A nanobody against an actinomycete NTF2 family protein

A tryptophan sits in a loop on this target, its large, flat ring offering a surface for a binder to rest against. Around it lie acidic residues, a methionine on a strand and an arginine on a helix. The target is a nuclear transport factor 2 family protein from Actinomycetes, or possibly one domain of it, and the binder is a 118-residue nanobody. Every structure and every outcome described here was computed, not measured.

Target sequence: MTPTEPTVRALVDAINAGDRDGFVARLAEDVTMSDDGSDHDPNEWIDREIFGSNGRMAVLSETDGGRGLVARFRNDAWGEMRTRWHFTVEDGKVRHFETGQA

Starting nanobody: QVQLQESGGGLVQAGGSLRLSCAASGSDFSTKIMGWYRQAPGKEREFVAAINPRSDTKYADSVKGRFTISRDNAKNTVYLQMNSLKPEDTAVYYCAVEKGLYSPPDYWGQGTQVTVSS

Computed backbone of the complex, before any changes:
């Protein structure tokens, strides 16, 4: 499905296009993130798990006005995963995002 | 097709350590995501740890900081070093080959019993 929240939709489109610059353009300069409750550097994490590992995402459902997702995510490192995501969106930019096991 | 055999389980006092091994055969081990799961009596099998071909690891919150997964591709073996064991770690531990992280594994071993006494 296509996410309802415009900023989140743009991030999902960037993932599926392999468009790192488009993804980063939607992040606040001081963005933070966590994966399974552990903090990571967002730029290192997206390179390792998305753009350096051919990450792809199919959104299965959404909550919180499209800021929360359940998605089938796959990459070369971990295969296909059922994941949950939440994006804290302010002024069209993501200030924080978290992902992990759905 | 992969065959998996766990070993190294046993009885240990709380606070103690055990190292589990899982020998894999019949497949290209170095390209597989390997995992450990456990099942206590009357409970569902739960994820413990996984390691991918890059040697990145994931851990369940309940074991982070106490358990370490590792692999030796030359021996087609994955290990689980379990430190600071607690009675709630008592379970049958299963080695597994993952199709994808967080998904049901393709293959399981026969399991090895770990019992932690208080």
């Amino acid at each position: 499905m296509t996410p309802t929240e415009p900023t989140v939709r743009a991030l999902v489109d960037a993932i599926n296009a392999g468009d790192r610059d488009g993804f980063v353009a939607r992040l606040a300069e001081d963005v933070t993130m966590s994966d399974d409750g552990s903090d990571h550097d967002p730029n290192e994490w997206i390179d390792r798990e998305i753009f350096g590992s051919n990450g792809r995402m199919a959104v299965l459902s959404e909550t919180d006005g499209g800021r929360g997702l359940v998605a089938r995510f796959r990459n070369d490192a971990w295969g296909e995963m059922r994941t949950r995501w939440h994006f804290t969106v302010e002024d069209g930019k993501v200030r924080h995002f978290e992902t992990g096991q759905a | 097709q992969v065959q998996l055999q766990e070993s190294g389980g046993g009885l240990v006092q709380a606070g103690g350590s055990l190292r589990l091994s899982c020998a894999a055969s019949g497949s290209d081990f170095s390209t597989k995501i390997m995992g450990w799961y456990r099942q206590a009596p009357g409970k569902e099998r739960e994820f413990v740890a996984a390691i991918n071909p890059r040697s990145d690891t994931k851990y369940a919150d309940s074991v982070k900081g106490r358990f370490t997964i590792s692999r030796d591709n030359a021996k087609n073996t994955v290990y689980l070093q379990m430190n600071s064991l607690k009675p709630e770690d008592t379970a049958v531990y299963y080695c597994a080959v993952e199709k994808g992280l967080y998904s049901p594994p393709d293959y399981w071993g026969q399991g090895t019993q770990v019992t932690v006494s208080s």

Residues are numbered sequentially along each chain, with no antibody numbering scheme. In the starting model, the target's Trp78 was surrounded by the binder's Ile33 from CDR1, Asn52, Asp56 and Lys58 from CDR2, and Leu101 from CDR3. To one side, the binder's Arg54 reached the target's Arg48 and Glu49, while Lys58 paired with the target's Asp35 and Asp36. A script chose the edits, and each round was built on and compared with the best design so far, called the current lead.

Round 1. The R54K variant's predicted binding fell far short of the starting design's. In CDR2, Arg54 had formed a salt bridge with the target's Glu49, hydrogen-bonded to Ser53, and both lain against Arg48 and bonded to its backbone. With lysine there, the complex could not be modelled with confidence. Lysine keeps the positive charge but lacks arginine's flat guanidinium group, which can donate hydrogen bonds in several directions, so charge alone was probably not enough. The starting design stayed in the lead.

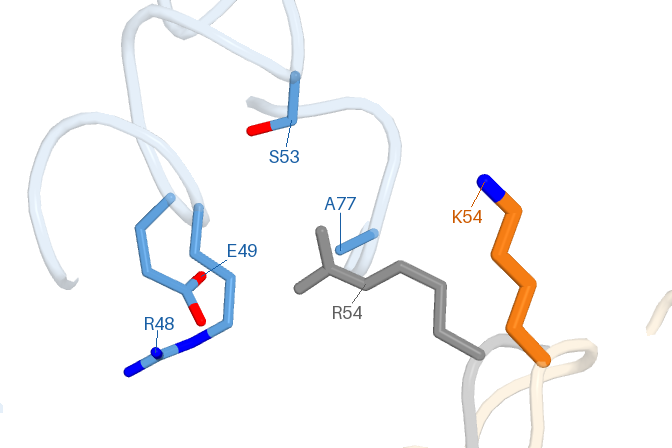
R54K, with the old side chain in gray, the new one in orange and the target's Arg48, Glu49, Ser53 and Ala77 in blue. In every panel, a dashed line is a polar contact in that particular model; the text counts only contacts that most of the models share.

Round 2. Next came A50V+D56I, both in CDR2. The predicted outcome was a large loss of affinity. Ala50 had only grazed the target's Trp78, while Asp56 had rested on that ring, close to the like charge of the target's Glu49. More hydrophobic side chains might seem natural beside a tryptophan, but no reliable binding arrangement emerged. This round could not apportion the loss between the edits, and both were dropped.

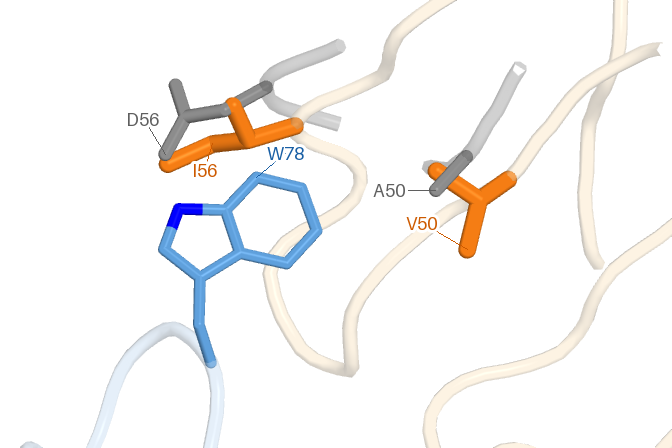
A50V+D56I, shown with the target's Trp78.

Round 3. With L101V in place, predicted binding fell. Leu101, in CDR3, had lain against the target's Trp78 and Met81, and its backbone had hydrogen-bonded to that of Trp78. Valine kept only the contact with Met81. It is shorter and branches closer to the main chain, which may have left it unable to span both target residues. Leucine stayed.

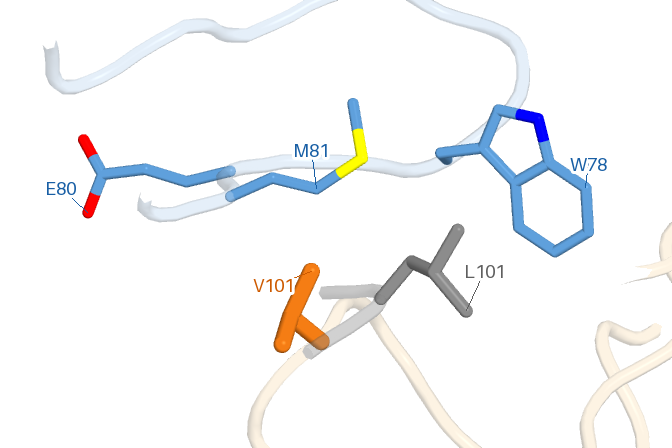
L101V, shown with the target's Trp78, Glu80 and Met81.

Round 4. With K32N+E98L present, the binder's hold on the target was predicted to tighten. Neither position 32 in CDR1 nor position 98 in CDR3 touched the target consistently, before or after. Elsewhere, the binder's Ala50 settled against Trp78, Asp56 gained a salt bridge with Arg48, and Lys58 reached Met81. Lys58 also gave up its salt bridge with Asp35, Leu101 its backbone bond with Trp78, and Tyr102 its contact with the target's Gln101. The effect was presumably indirect, perhaps through loop shape, and cannot be credited to either edit alone. The pair was carried forward as the current lead.

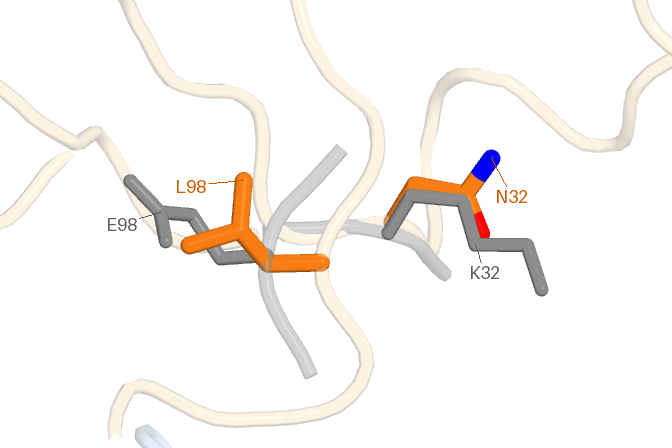
K32N+E98L, with no target residue close enough to be drawn.

Round 5. With T57Y, the binder likely ranked below the current lead. Thr57 in CDR2 had only brushed the target's Trp78, and the much larger tyrosine did no more. The contacts do not explain the predicted decline, and threonine was kept.

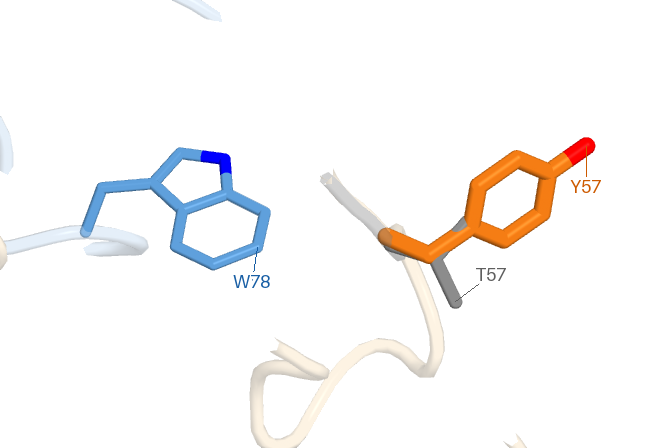
T57Y, shown with the target's Trp78.

Round 6. The G100M variant was expected to bind much less tightly than the current lead. The binder's Gly100, in CDR3, had made only glancing contact with the target's Trp78, Gly79 and Glu80. Methionine pressed against Gly79 and Glu80, and the contacts noted as lost in round 4 returned. However, the binder's Ala50 came away from Trp78, and Lys58 from the target's Met81 and Gln101. A long side chain may have been too much for a spot so close to the target's loop. The edit was discarded.

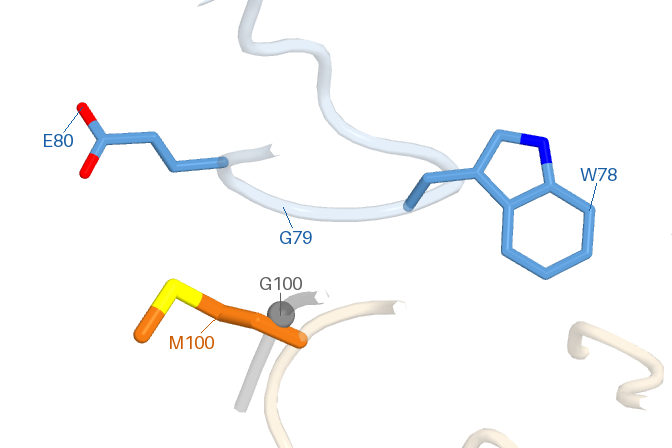
G100M, shown with the target's Trp78, Gly79 and Glu80.

Round 7. In the predictions, the R54Y+G100A variant underperformed the current lead. Tyr54 kept arginine's contact with the target's Ala77 but none of its interactions with Arg48, Glu49 or Ser53. Ala100 sat against the target's Gly79 and Glu80, and Leu101 traded a backbone bond with Glu80 for one with Trp78. Losing the polar network at position 54 was a plausible cause, although this round alone could not separate the edits. The lead did not change.

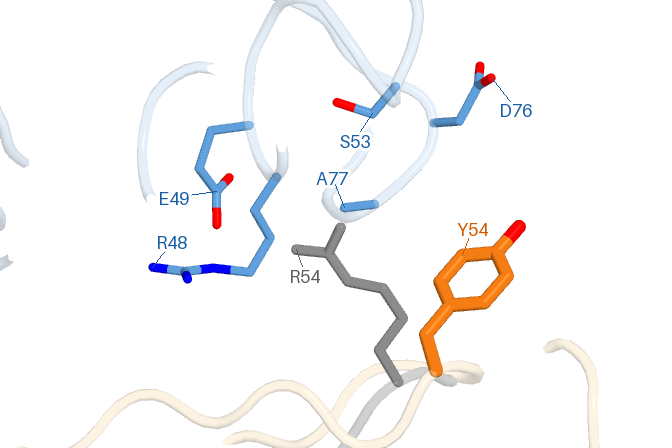
R54Y, shown with the target's Arg48, Glu49, Ser53, Asp76 and Ala77.

Round 8. For I33V+D56E, the predicted outcome was a loss of affinity. Val33, in CDR1, still touched the target's Trp78, as isoleucine had. Glu56 lost both aspartate's salt bridge with Arg48 and its contact with Trp78, yet remained near the negative charge of Glu49. The binder's Ala50 also left Trp78. The longer acid seems to have kept the repulsion without the benefits, though the smaller residue at 33 may have contributed too. Neither edit was retained.

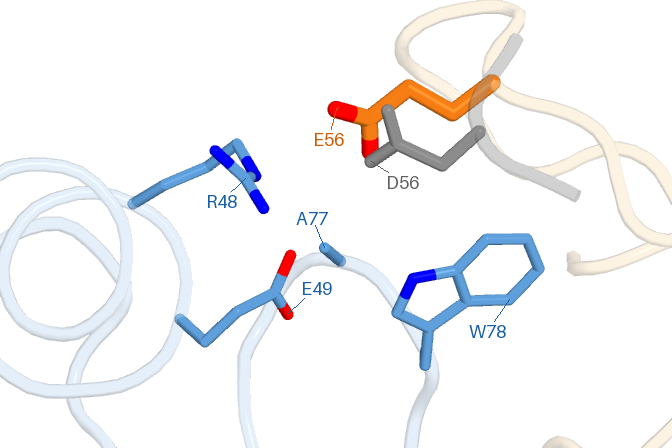
D56E, shown with the target's Arg48, Glu49, Ala77 and Trp78.

Round 9. With D56F in place, modelled binding dropped sharply. Phenylalanine removed the like-charge pairing with the target's Glu49 and lay against Arg48, Ala77 and Trp78. The salt bridge with Arg48 went with the aspartate, and the binder's Arg54 lost its own contacts with Arg48. The ring may have been too bulky or too nonpolar for this charged edge of the site, however much it touched. Aspartate stayed.

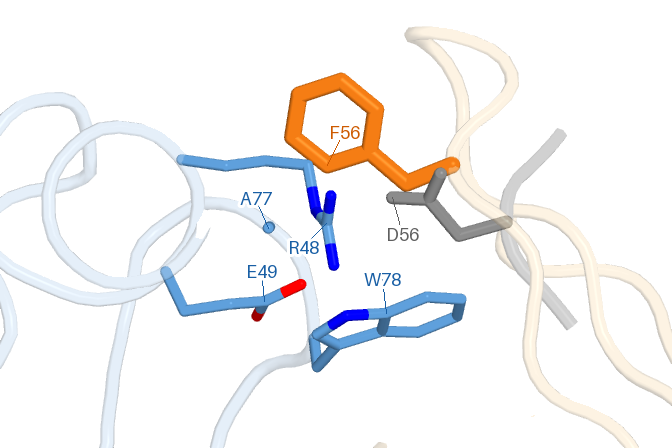
D56F, shown with the target's Arg48, Glu49, Ala77 and Trp78.

Round 10. Given G100A alone, the binder's grip was predicted to tighten. The new methyl group rested on the target's Gly79 and Glu80, which glycine had scarcely reached. Leu101 regained its backbone bond with Trp78, Lys58 its salt bridge with Asp35, and Tyr102 a hydrogen bond to Asp36. In exchange, Arg54 let go of Ser53 and Ala77, and Asp56 lost its salt bridge with Arg48. Alanine probably filled a small gap and steadied CDR3 without the bulk of methionine. This became the current lead, and it also pointed to R54Y as the costly edit in round 7.

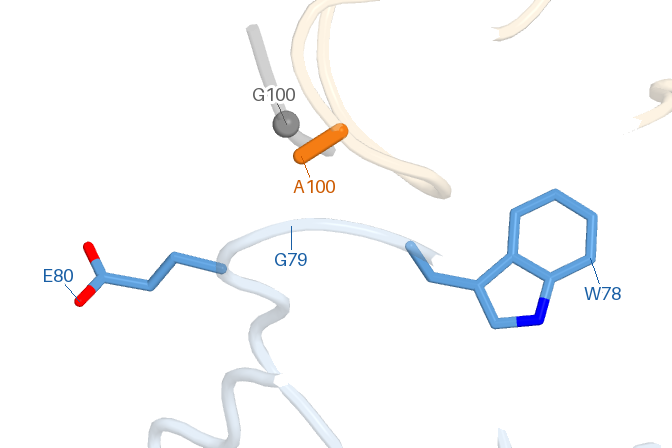
G100A, shown with the target's Trp78, Gly79 and Glu80.

Round 11. With D56I, the design likely ranked far below the current lead as a binder. By now, Asp56 had little to show beyond its proximity to the target's similarly charged Glu49. Isoleucine removed that and touched Trp78, while the binder's Arg54 lost its contacts with Arg48. As with phenylalanine, a larger, wholly nonpolar side chain appeared ill suited here. D56I could therefore have accounted for the loss in round 2, though A50V remained untested alone. The edit was set aside.

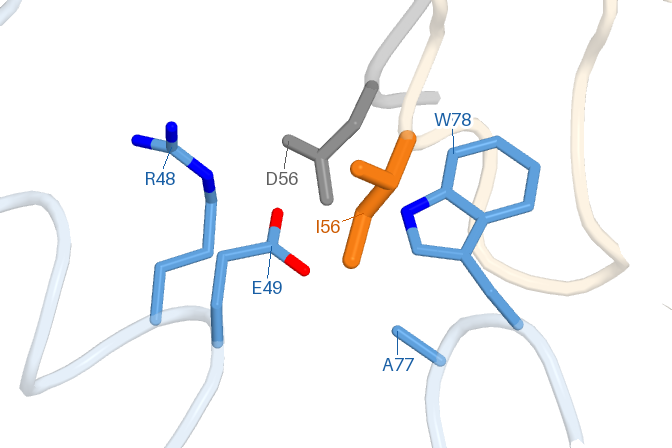
D56I, shown with the target's Arg48, Glu49, Ala77 and Trp78.

Round 12. The R54G variant was expected to bind far more weakly than the current lead. Removing the side chain erased the salt bridge with the target's Glu49 and the interactions with Arg48, leaving position 54 with no lasting contact. The binder's Lys58 also lost its salt bridge with Asp36. Arginine seemed to help seat CDR2 as a whole, and it was kept.

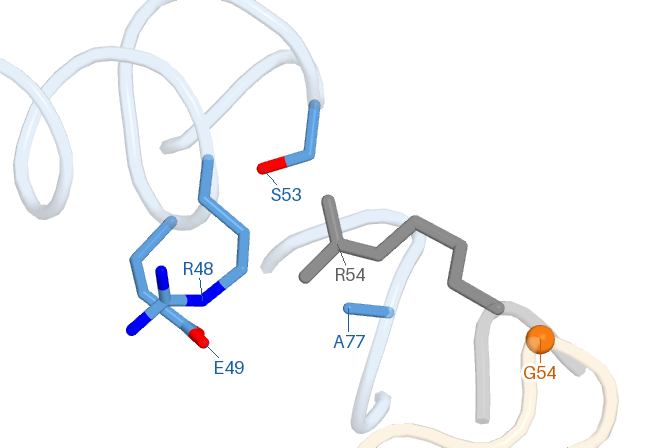
R54G, shown with the target's Arg48, Glu49, Ser53 and Ala77.

Round 13. The D56T variant's predicted binding surpassed that of the current lead. Threonine removed the negative charge near the target's Glu49 and nestled against Arg48 and Trp78. The binder's Arg54 lost its contacts with Arg48, just as it had with phenylalanine and isoleucine, so that loss alone cannot explain their poor showing. The likelier distinction is that threonine is compact and stays polar through its hydroxyl, while offering a methyl group for packing. D56T joined the lead.

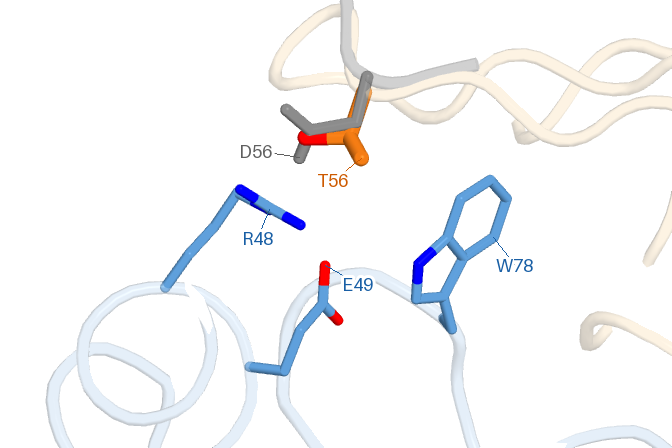
D56T, shown with the target's Arg48, Glu49 and Trp78.

Round 14. Then came L101I+S103Q in CDR3, with a large loss of affinity predicted. Ile101 preserved leucine's contacts with the target's Trp78 and Met81, including the backbone bond. Gln103 hydrogen-bonded to the backbone of Glu80, which serine had been only skimming. Nearby, however, the binder's Tyr102 lost its packing against Asp36 and its bond to the backbone of the target's Gln101, and Ala50 left Trp78. The harm may have come through these neighbours, with either edit responsible. Both were dropped.

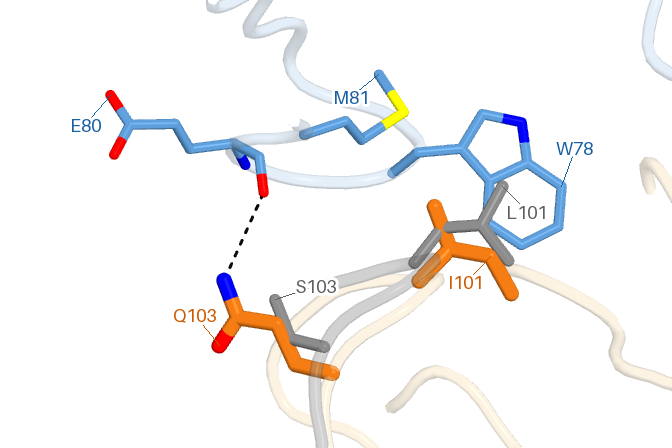
L101I+S103Q, shown with the target's Trp78, Glu80 and Met81.

Round 15. With I51G+R54F in place, computed binding fell steeply. In the current lead, Arg54 hydrogen-bonded to the backbone of the target's Gly52. Phenylalanine cannot make that bond and rested on Ala77 instead, while the binder's Asn52 gained a bond to the Ala77 backbone. Position 51 hardly touched Trp78 with either residue, but glycine could have loosened the base of CDR2. The edits' effects could not be separated, and the lead stood.

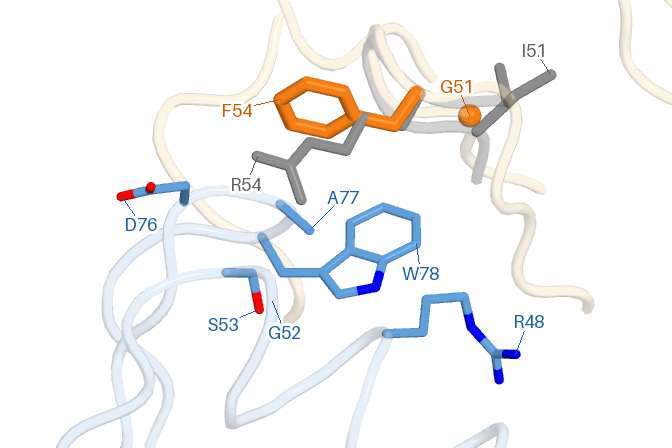
I51G+R54F, shown with the target's Arg48, Gly52, Ser53, Asp76, Ala77 and Trp78.

Round 16. With N52I present, the binder's hold was predicted to loosen greatly. Asn52 in CDR2 had sat against the target's Ala77 and Trp78, and in some earlier models it had bonded to the Ala77 backbone. With isoleucine, no dependable placement on the target was found. A branched, nonpolar side chain may fit poorly here or disturb the loop's turn. Asparagine remained.

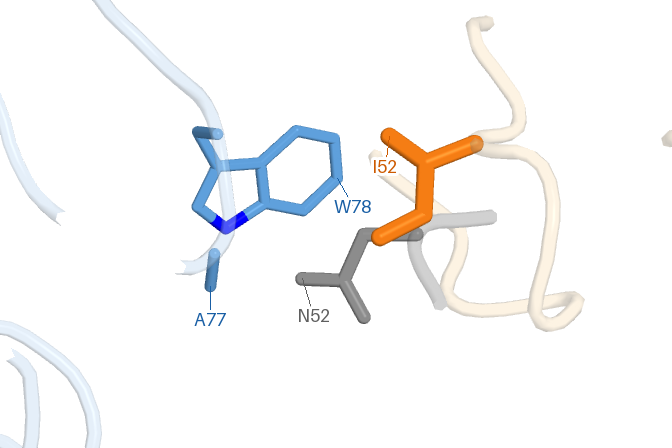
N52I, shown with the target's Ala77 and Trp78.

The best design overall was the lead from round 13, carrying K32N+E98L+G100A+D56T. It was predicted to bind far better than the starting nanobody, and its interface was modelled with confidence.

Final nanobody: QVQLQESGGGLVQAGGSLRLSCAASGSDFSTNIMGWYRQAPGKEREFVAAINPRSTTKYADSVKGRFTISRDNAKNTVYLQMNSLKPEDTAVYYCAVLKALYSPPDYWGQGTQVTVSS

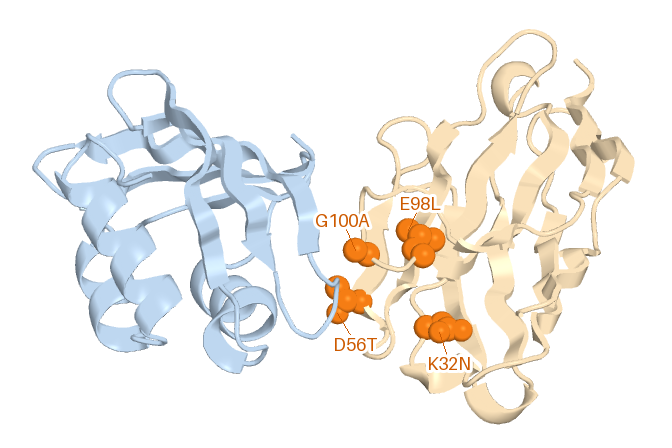
The whole final complex, with the target in pale blue, the binder in pale orange and the side chains that differ from the start as orange spheres.

For this target, the predictions favor a binder that closely surrounds Trp78, here with Ile33, Ala50, Asn52, Thr56, Lys58 and Leu101. Leucine suited position 101, spanning the target's Trp78 and Met81 while bonding backbone to backbone. At the target's acidic Asp35 and Asp36, the final model relied on the binder's Lys58 for salt bridges, with Tyr102 and the framework's Lys64 adding hydrogen bonds to Asp36. Asn32 and Leu98 were favored as a pair, despite making no steady contact.

The models also favor a small, neutral, polar residue at binder position 56, no more than a methyl group at 100, and asparagine at 52. Arginine is preferred at 54, where every variant that replaced it fared worse, even though its partners shifted along the target's helix. The main thing to avoid is adding bulk or hydrophobicity simply because a tryptophan is near: isoleucine at 52 or 56, phenylalanine at 56, tyrosine at 57 and methionine at 100 all weakened predicted binding.